# Mutating an antibody Fv against a DUF4911 protein

The target is a DUF4911 domain-containing protein from Candidatus Binataceae.

Target sequence (residues unprefixed): MDMKSNDRHDDPAASASAGPAIKSVLFWIEPRKMTLFKAIIESYDNLATLRTEDPIHHRLRLYYGIESEADVMDLLDRIAAEFLLRRLE

Starting Fv (heavy chain H: and light chain L:, each numbered sequentially): VH: QVQLVQSGSEVKKPGASVKVSCKASGYNITRKGISWVRQAPGQGLEWMGWISFADGETKYGNNLQGRVTVTTDTSTATAYMEVRSLTSDDTAVYYCARSNSRFSPRHIDVWGQGTLVTVSS VL: DVVMTQSPLSLPVTLGQPASISCRSSQSLLRLISSTSLNWFQQRPGQSPRRLIYKASNRDSGVPDRFSGSGSGTTFTLKISRVEAEDVGIYYCMQGVNGSVTFGQGTKVEIK

The two are predicted to dock like this:
């Protein structure tokens, strides 16, 4: 009966005294665009870390420090139409 | 402590050019951008342009008809803004402002102290 | 061009009373991935602008909690719950969609 009780438990922003926040964004990508997308993300030093969240459903998660959030969101907005990105969370 | 320190006030004649500097400190400028915004006496804020330190990309406001050039010198952590062919309508305080993204001008967060440029005949 | 329209342009207020400033954009400020990019700035007399609110509703560091922002799409509001003397100045909204920046005309807040 507590499926909502833990939604804030692992939130780095909710624990400000514990250290800097690490955030993530989950999205779907057109499978044929994945290799080029990964190459673009990796071309930027210290921007973000890309992980496959669900390879069967082509879901990727991009992890970034709070200080990089503007960069990450601007880059994703810039390329979203070309790469058919759909934010899922 | 993020700081943007601008060059001092200038008095120019019509037809001249002015180049204002903006020295950044307290952060890694190579991953950010600088916008330039001016404010004529008694008037509102007018965005002039932006430059990314990451790749030198620039964007400009529509209202200055190509008379504005923004540049950077990474080795001195300094951004520059030049306005050519000055008229008395260019009399204003010119601000630099940090864009907290290397990809877009839309994240203006920290402002310099302003540089008054007076254009008088 | 995205036009930002503020109202009112002049806002005399009584100390301790609330103030509300409206900003309307000529186009939606929604983005495909990121949240709304609408900022509010305060310019006290004789000073440079200072960011108060980013992403429509987030207070910047060191901004008192009497300031709040709200809205989405094309209509946005800055509220001051109880105006203090140091709140005198001009307030600007700003957008940055489509790779350019435009400001509202400004709203002058003064104590009556």
């Amino acid at each position: 009966m507590d499926m909502k009780s833990n939604d804030r438990h692992d939130d780095p922003a909710a624990s400000a005294s514990a250290g800097p926040a690490i955030k993530s964004v989950l999205f779907w990508i057109e499978p044929r665009k994945m290799t080029l997308f990964k190459a673009i993300i990796e071309s930027y030093d210290n921007l973000a870390t890309l992980r496959t969240e669900d390879p069967i459903h082509h879901r990727l998660r991009l992890y970034y420090g709070i200080e990089s959030e503007a960069d990450v969101m601007d880059l994703l907005d810039r390329i979203a139409a070309e790469f058919l990105l759909r934010r899922l969370e | 402590q993020v700081q943007l320190v601008q060059s001092g006030s200038e008095v120019k004649k019509p037809g001249a050019s002015v180049k204002v500097s903006c020295k950044a400190s307290g952060y890694n400028i190579t991953r950010k951008g600088i916008s330039w915004v001016r404010q004529a006496p008694g008037q509102g804020l007018e965005w002039m342009g932006w430059i990314s330190f990451a790749d030198g990309e620039t964007k400009y406001g529509n209202n200055l008809q190509g008379r504005v050039t923004v540049t950077t010198d990474t080795s001195t952590a300094t951004a520059y803004m030049e306005v050519r062919s000055l008229t008395s309508d260019d009399t204003a305080v010119y601000y630099c402002a940090r864009s907290n993204s290397r990809f877009s001008p839309r994240h203006i967060d920290v402002w310099g102290q302003g540089t008054l440029v007076t254009v008088s005949s | 061009d995205v036009v930002m329209t503020q109202s009112p342009l002049s806002l005399p207020v009584t100390l301790g009373q609330p103030a509300s400033i409206s900003c309307r954009s000529s186009q939606s400020l929604l983005r495909l991935i990121s949240s709304t990019s609408l900022n509010w700035f305060q310019q006290r007399p004789g000073q440079s602008p200072r960011r108060l609110i980013y992403k429509a509703s987030n207070r910047d560091s060191g901004v008192p909690d009497r300031f709040s922002g709200s809205g989405s799409g094309t209509t946005f509001t800055l509220k001051i719950s109880r105006v203090e003397a140091e709140d005198v100045g001009i307030y600007y909204c700003m957008q940055g969609v489509n790779g350019s920046v435009t400001f509202g005309q400004g709203t002058k807040v003064e104590i009556k």

All structures and changes in binding were computed, not measured.

1. The first design introduced H:His107Tyr in CDR-H3, and the predicted outcome was a decline in binding. Histidine had rested against the target's Ala70 and Asp74 and hydrogen-bonded to Asp74. Tyrosine kept the packing but lost that bond, and L:Leu32 lost its backbone hydrogen bond to Asp77. Position 107 probably needed a polar group placed to meet the carboxylate. The starting Fv remained the template.

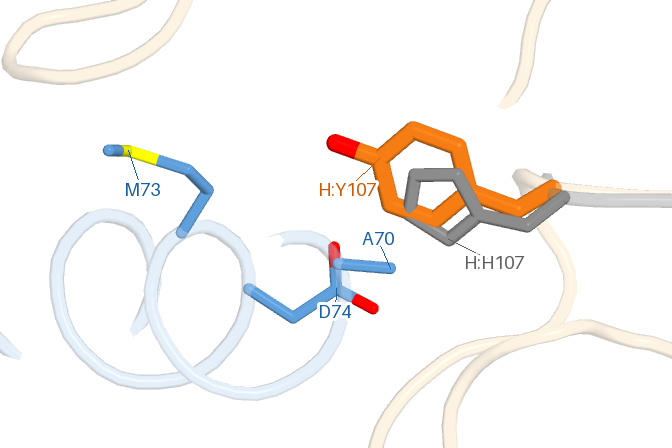
H:His107Tyr beside Ala70, Met73 and Asp74, with the old side chain gray, the new one orange and target residues blue. The close-ups each come from a single predicted structure, whose polar contacts are dashed; the discussion ignores those that don't recur across predictions.

2. H:Glu57Asp in CDR-H2 was predicted to be neutral for binding. Glutamate had formed a salt bridge with Arg78, whereas the shorter aspartate made no lasting contact. That bridge apparently contributed little, and the template stayed as it was.

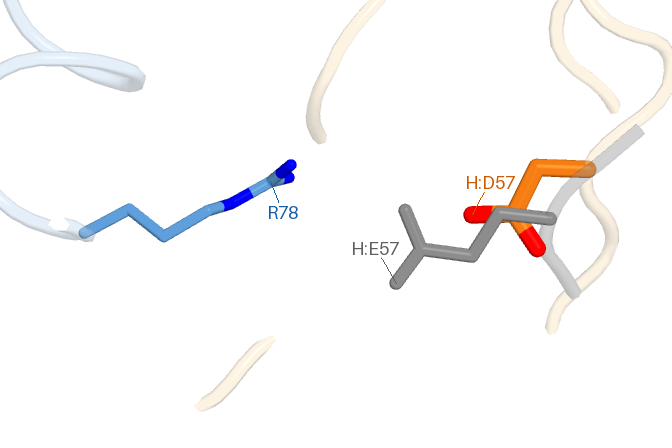
H:Glu57Asp with the target's Arg78.

3. With H:Arg31Gly + H:Phe103Gly + L:Leu32Tyr, predicted binding went down against the template. H:Phe103 had nestled among Tyr44, Asp71, Asp74 and Leu75, with a backbone hydrogen bond to Arg78; glycine only grazed Asp71. H:Arg31 had been peripheral, and L:Tyr32 kept leucine's contacts with Asp77 and Ala80. The Fv moved, losing the H:Glu57 salt bridge and packing by H:Ser101 and H:Ser104. Removing the phenyl ring was the likeliest cause, though it was not tested alone.

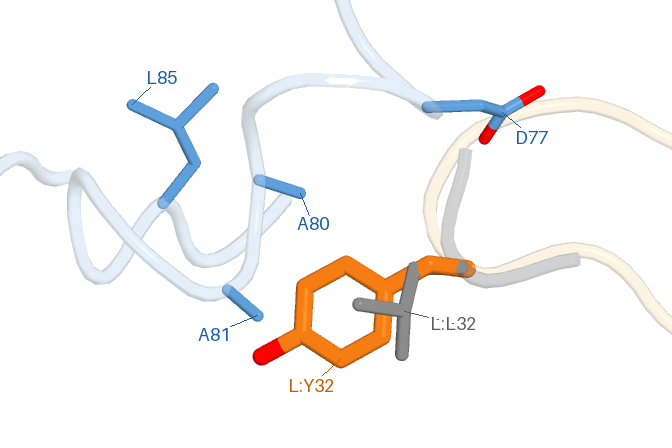
L:Leu32Tyr near Asp77, Ala80, Ala81 and Leu85.

4. The H:Ser104Phe + L:Leu32Lys + L:Lys55Arg design underperformed the template in predicted binding. H:Phe104 added Arg78 to serine's contact with Asp74, and L:Lys32 preserved leucine's contacts. However, L:Arg55 only brushed Glu69, where lysine had made a salt bridge. H:Glu57 also lost Arg78, and H:Ser101 left Ala70. The bulky ring may have disturbed its neighbors, but the three effects could not be separated.

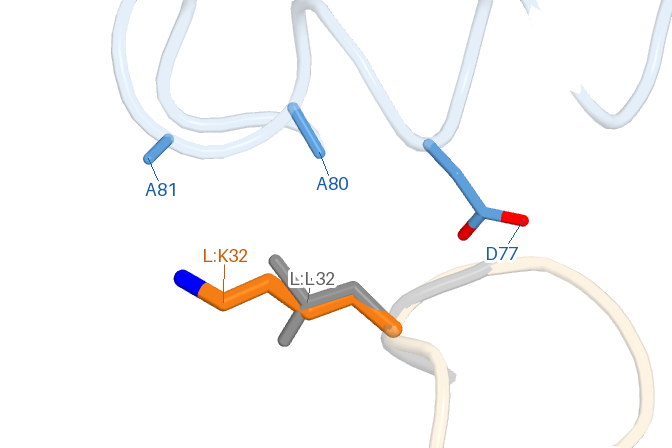
L:Leu32Lys near Asp77, Ala80 and Ala81.

5. The next design combined H:Asn100Pro + H:Ser101Lys + L:Arg31Tyr, and the outcome was a large predicted decline. The complex could not be modelled reliably, so the new contacts were unknown. In the template, H:Asn100 had skimmed Ala70 and Asp71, H:Ser101 had hydrogen-bonded to Asp71 and Asp74, and L:Arg31 had formed a salt bridge with Asp77. Proline might have distorted CDR-H3, lysine might have been too long, and tyrosine could not supply arginine's charge.

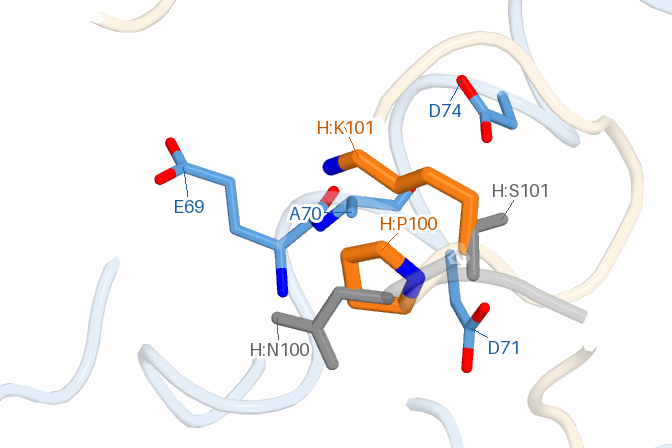
H:Asn100Pro + H:Ser101Lys laid onto the template's pose, near Glu69, Ala70, Asp71 and Asp74.

6. L:Lys55Gly in CDR-L2 was neutral for predicted binding. Lysine had paired with Glu69 while sitting near the like-charged Lys23, and glycine engaged neither. Attraction and repulsion may have cancelled, or both may have been weak. The mutation was not kept.

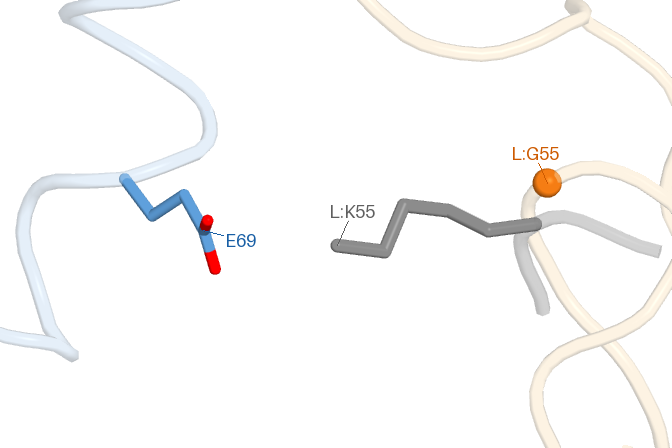
L:Lys55Gly with the target's Glu69.

7. H:Arg102Met + H:Ser104Thr + L:Ile33Val brought predicted binding below the template's. The Fv docked differently. H:Met102, lacking arginine's salt bridge to Asp71, lay against Leu85 and Arg87, while H:Thr104 moved from Asp74 to Met73. L:Val33 left isoleucine's site around Leu76, Ala80 and Leu85 for Tyr44, Asp74 and Leu75. Losing a charge and shrinking a hydrophobic anchor together may have unsettled the original arrangement.

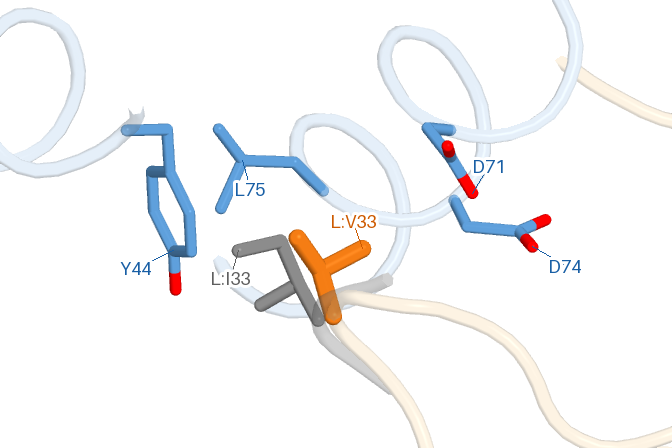
L:Ile33Val with Tyr44, Asp71, Asp74 and Leu75, the old binder laid onto the new pose.

8. The L:Ile33Phe design outperformed the template in predicted binding. Phenylalanine, in CDR-L1, retained isoleucine's contacts with Leu76, Asp77, Leu85 and Arg87, including the backbone hydrogen bonds. It gave up Ala80 but reached Met73 and the strand residues Val25 and Phe27, suggesting that the larger ring filled a hydrophobic pocket more completely. As the Fv resettled, H:Arg31 hydrogen-bonded to the Asn46 backbone and L:Leu32 met Arg87, while CDR-H3 lost some packing against Ala70 and Asp74. This design became the template.

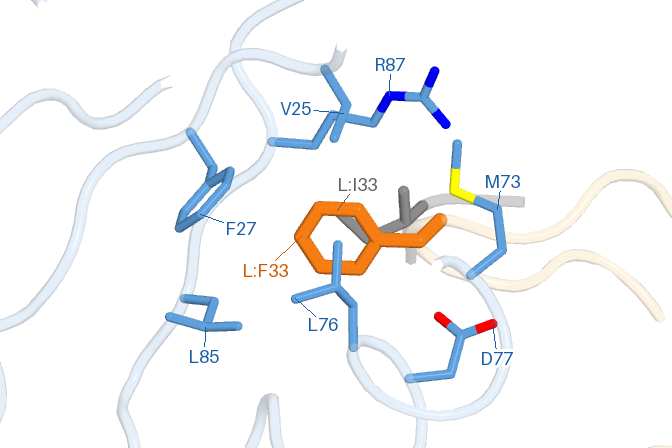
L:Ile33Phe among Val25, Phe27, Met73, Leu76, Asp77, Leu85 and Arg87, the old binder laid onto the new pose.

9. L:Leu32Glu was introduced into the new template, with no change in predicted binding. Glutamate kept leucine's contacts with Asp77 and Arg87 and added a hydrogen bond to the Arg87 backbone. The Fv shifted and L:Arg31 lost its salt bridge to Asp77, perhaps offsetting the gain. The template kept leucine.

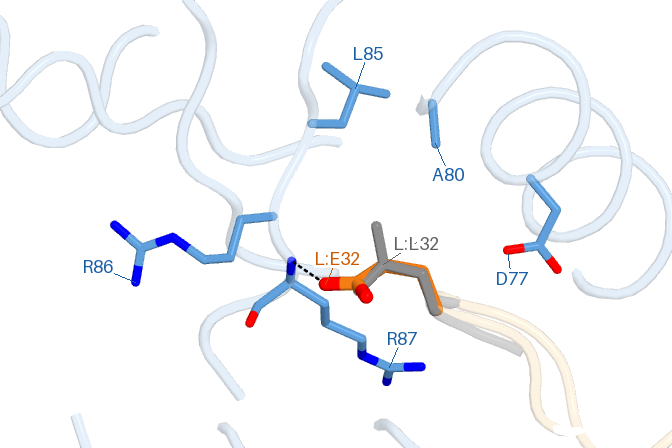
L:Leu32Glu near Asp77, Ala80, Leu85, Arg86 and Arg87.

10. H:Val110Leu in CDR-H3 was computed to be neutral for binding and was not kept. Neither side chain made a persistent contact with the target, so this conservative swap had little to act on.

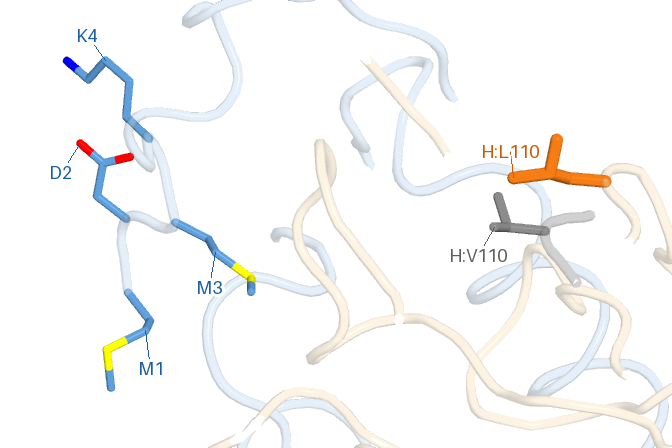
H:Val110Leu with the target's Met1, Asp2, Met3 and Lys4.

11. With L:Ser34Thr, predicted binding stayed level with the template. Threonine preserved serine's packing against Met73 and its side-chain and backbone hydrogen bonds to Asp77, and added packing there. L:Arg31 lost its hold on that same aspartate. Either small hydroxyl residue seemed adequate, and serine stayed.

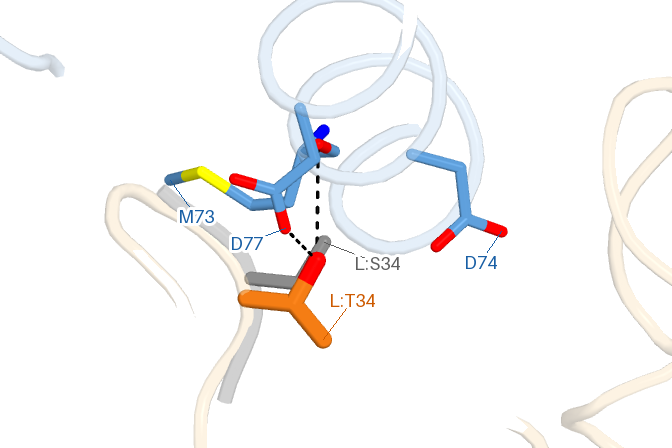
L:Ser34Thr beside Met73, Asp74 and Asp77.

12. The H:Glu57Asp design, now built on the L:Phe33 template, paralleled it in predicted binding. This time the Fv shifted and aspartate kept the salt bridge to Arg78, while H:Arg31 lost its bond to Asn46. Aspartate had now been neutral both with and without the bridge, again suggesting a minor interaction. Glutamate was retained.

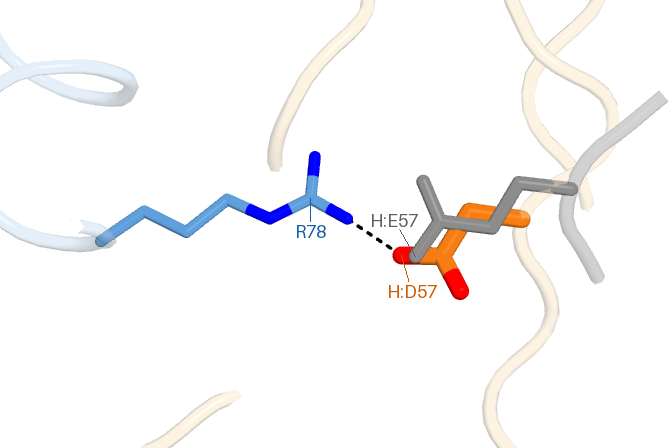
H:Glu57Asp in the L:Phe33 background, with Arg78.

13. The next mutation was L:Ser35Gly in CDR-L1, and the predicted outcome was an improvement. Neither residue had a stable contact with the target, and L:Arg31 lost its Asp77 salt bridge as the Fv moved, so the contacts did not explain the gain. Glycine permits backbone angles that other residues disfavor, and may have eased the loop carrying L:Phe33. This design became the template.

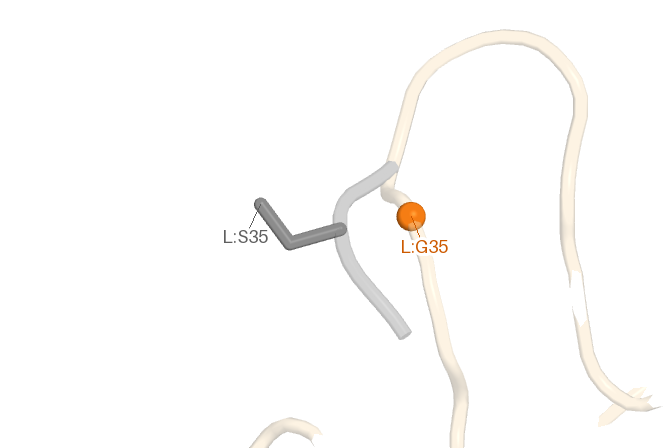
L:Ser35Gly, with no target residue close enough to be drawn.

14. L:Leu32Glu, added to the L:Phe33 and L:Gly35 template, was neutral for predicted binding. Glutamate again kept leucine's contacts and gained a hydrogen bond to the Arg87 backbone, this time with no loss elsewhere. The bond may only have repaid the cost of stripping water from a carboxylate. The template was unchanged.

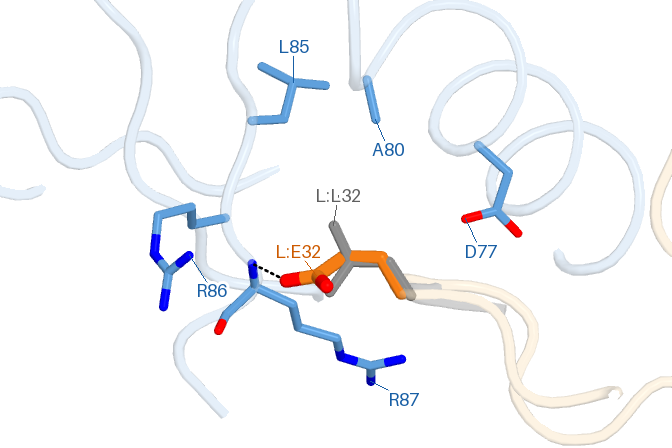
L:Leu32Glu in the L:Gly35 background, near Asp77, Ala80, Leu85, Arg86 and Arg87.

15. H:Arg31Asn in CDR-H1 left predicted binding flat against the template. Arginine had only loosely approached Asn46, Leu47, Ser68 and Asp71, and asparagine just brushed Asp71. There was apparently little to lose at this edge, and arginine stayed.

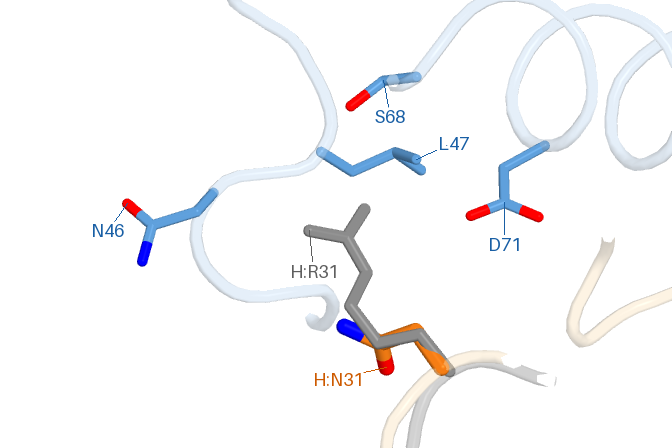
H:Arg31Asn near Asn46, Leu47, Ser68 and Asp71.

16. The H:Arg106Ser + H:His107Arg + L:Leu32Glu design outperformed the template in predicted binding. H:Ser106 gave up arginine's salt bridge to Asp74, but H:Arg107 replaced histidine's hydrogen bond with salt bridges to Asp74 and Asp10, while lying against Ala70 and Asp74. L:Glu32 bonded to the Arg87 backbone and also reached Arg86. In the adjusted pose, framework L:Arg51 paired with Asp10 and H:Arg31 bonded to Ser68, while H:Ser101 and H:Arg102 lost a hydrogen bond and a salt bridge, respectively, to Asp71. Because L:Leu32Glu alone had been neutral, the gain probably involved the relocated positive charge in CDR-H3, although neither heavy-chain mutation was isolated. All three were kept.

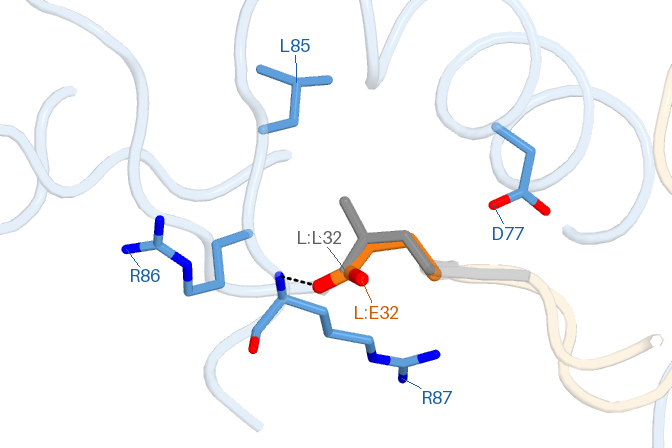
L:Leu32Glu with Asp77, Leu85, Arg86 and Arg87, the old binder laid onto the new pose.

Design 16 was the best overall, carrying H:Arg106Ser + H:His107Arg + L:Leu32Glu + L:Ile33Phe + L:Ser35Gly. Its predicted binding was far better than the starting Fv's, and its interface was modelled with confidence.

Final Fv: VH: QVQLVQSGSEVKKPGASVKVSCKASGYNITRKGISWVRQAPGQGLEWMGWISFADGETKYGNNLQGRVTVTTDTSTATAYMEVRSLTSDDTAVYYCARSNSRFSPSRIDVWGQGTLVTVSS VL: DVVMTQSPLSLPVTLGQPASISCRSSQSLLREFSGTSLNWFQQRPGQSPRRLIYKASNRDSGVPDRFSGSGSGTTFTLKISRVEAEDVGIYYCMQGVNGSVTFGQGTKVEIK

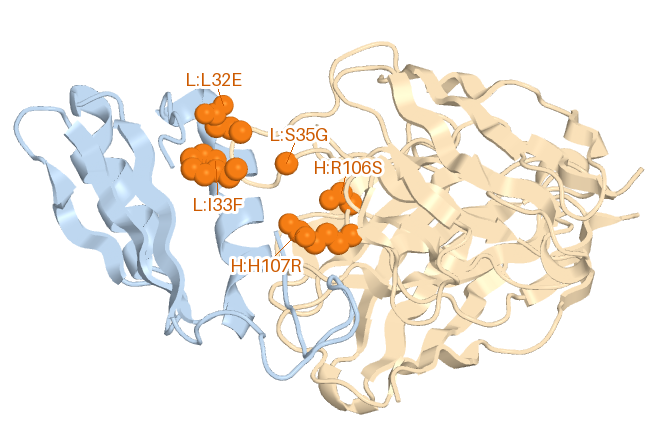
The final complex, with the target pale blue, the binder pale orange and the side chains that differ from the start as orange spheres.

Taken together, the predictions favored two aromatic anchors flanking the target's acidic helix. L:Phe33 occupied the pocket formed by Val25, Phe27, Met73, Leu76 and Leu85, and H:Phe103 lay against Tyr44, Leu47 and Leu75. They also favored hydrogen-bond donors and positive charges facing the aspartates: small hydroxyl residues at H:101 and L:34 for Asp74 and Asp77, and arginine at H:107, paired with serine at H:106, for Asp74 and Asp10. Glycine was preferred at L:35, despite making no contact. H:31, H:57, H:110, L:32 and L:55 tolerated the single mutations tried, without predicted benefit.

The predictions argued against tyrosine at H:107. More tentatively, since these came only in combinations, they disfavored shrinking either anchor, putting proline or bulky residues at H:100, H:101 or H:104, and replacing the arginines at H:102 and L:31 with uncharged residues.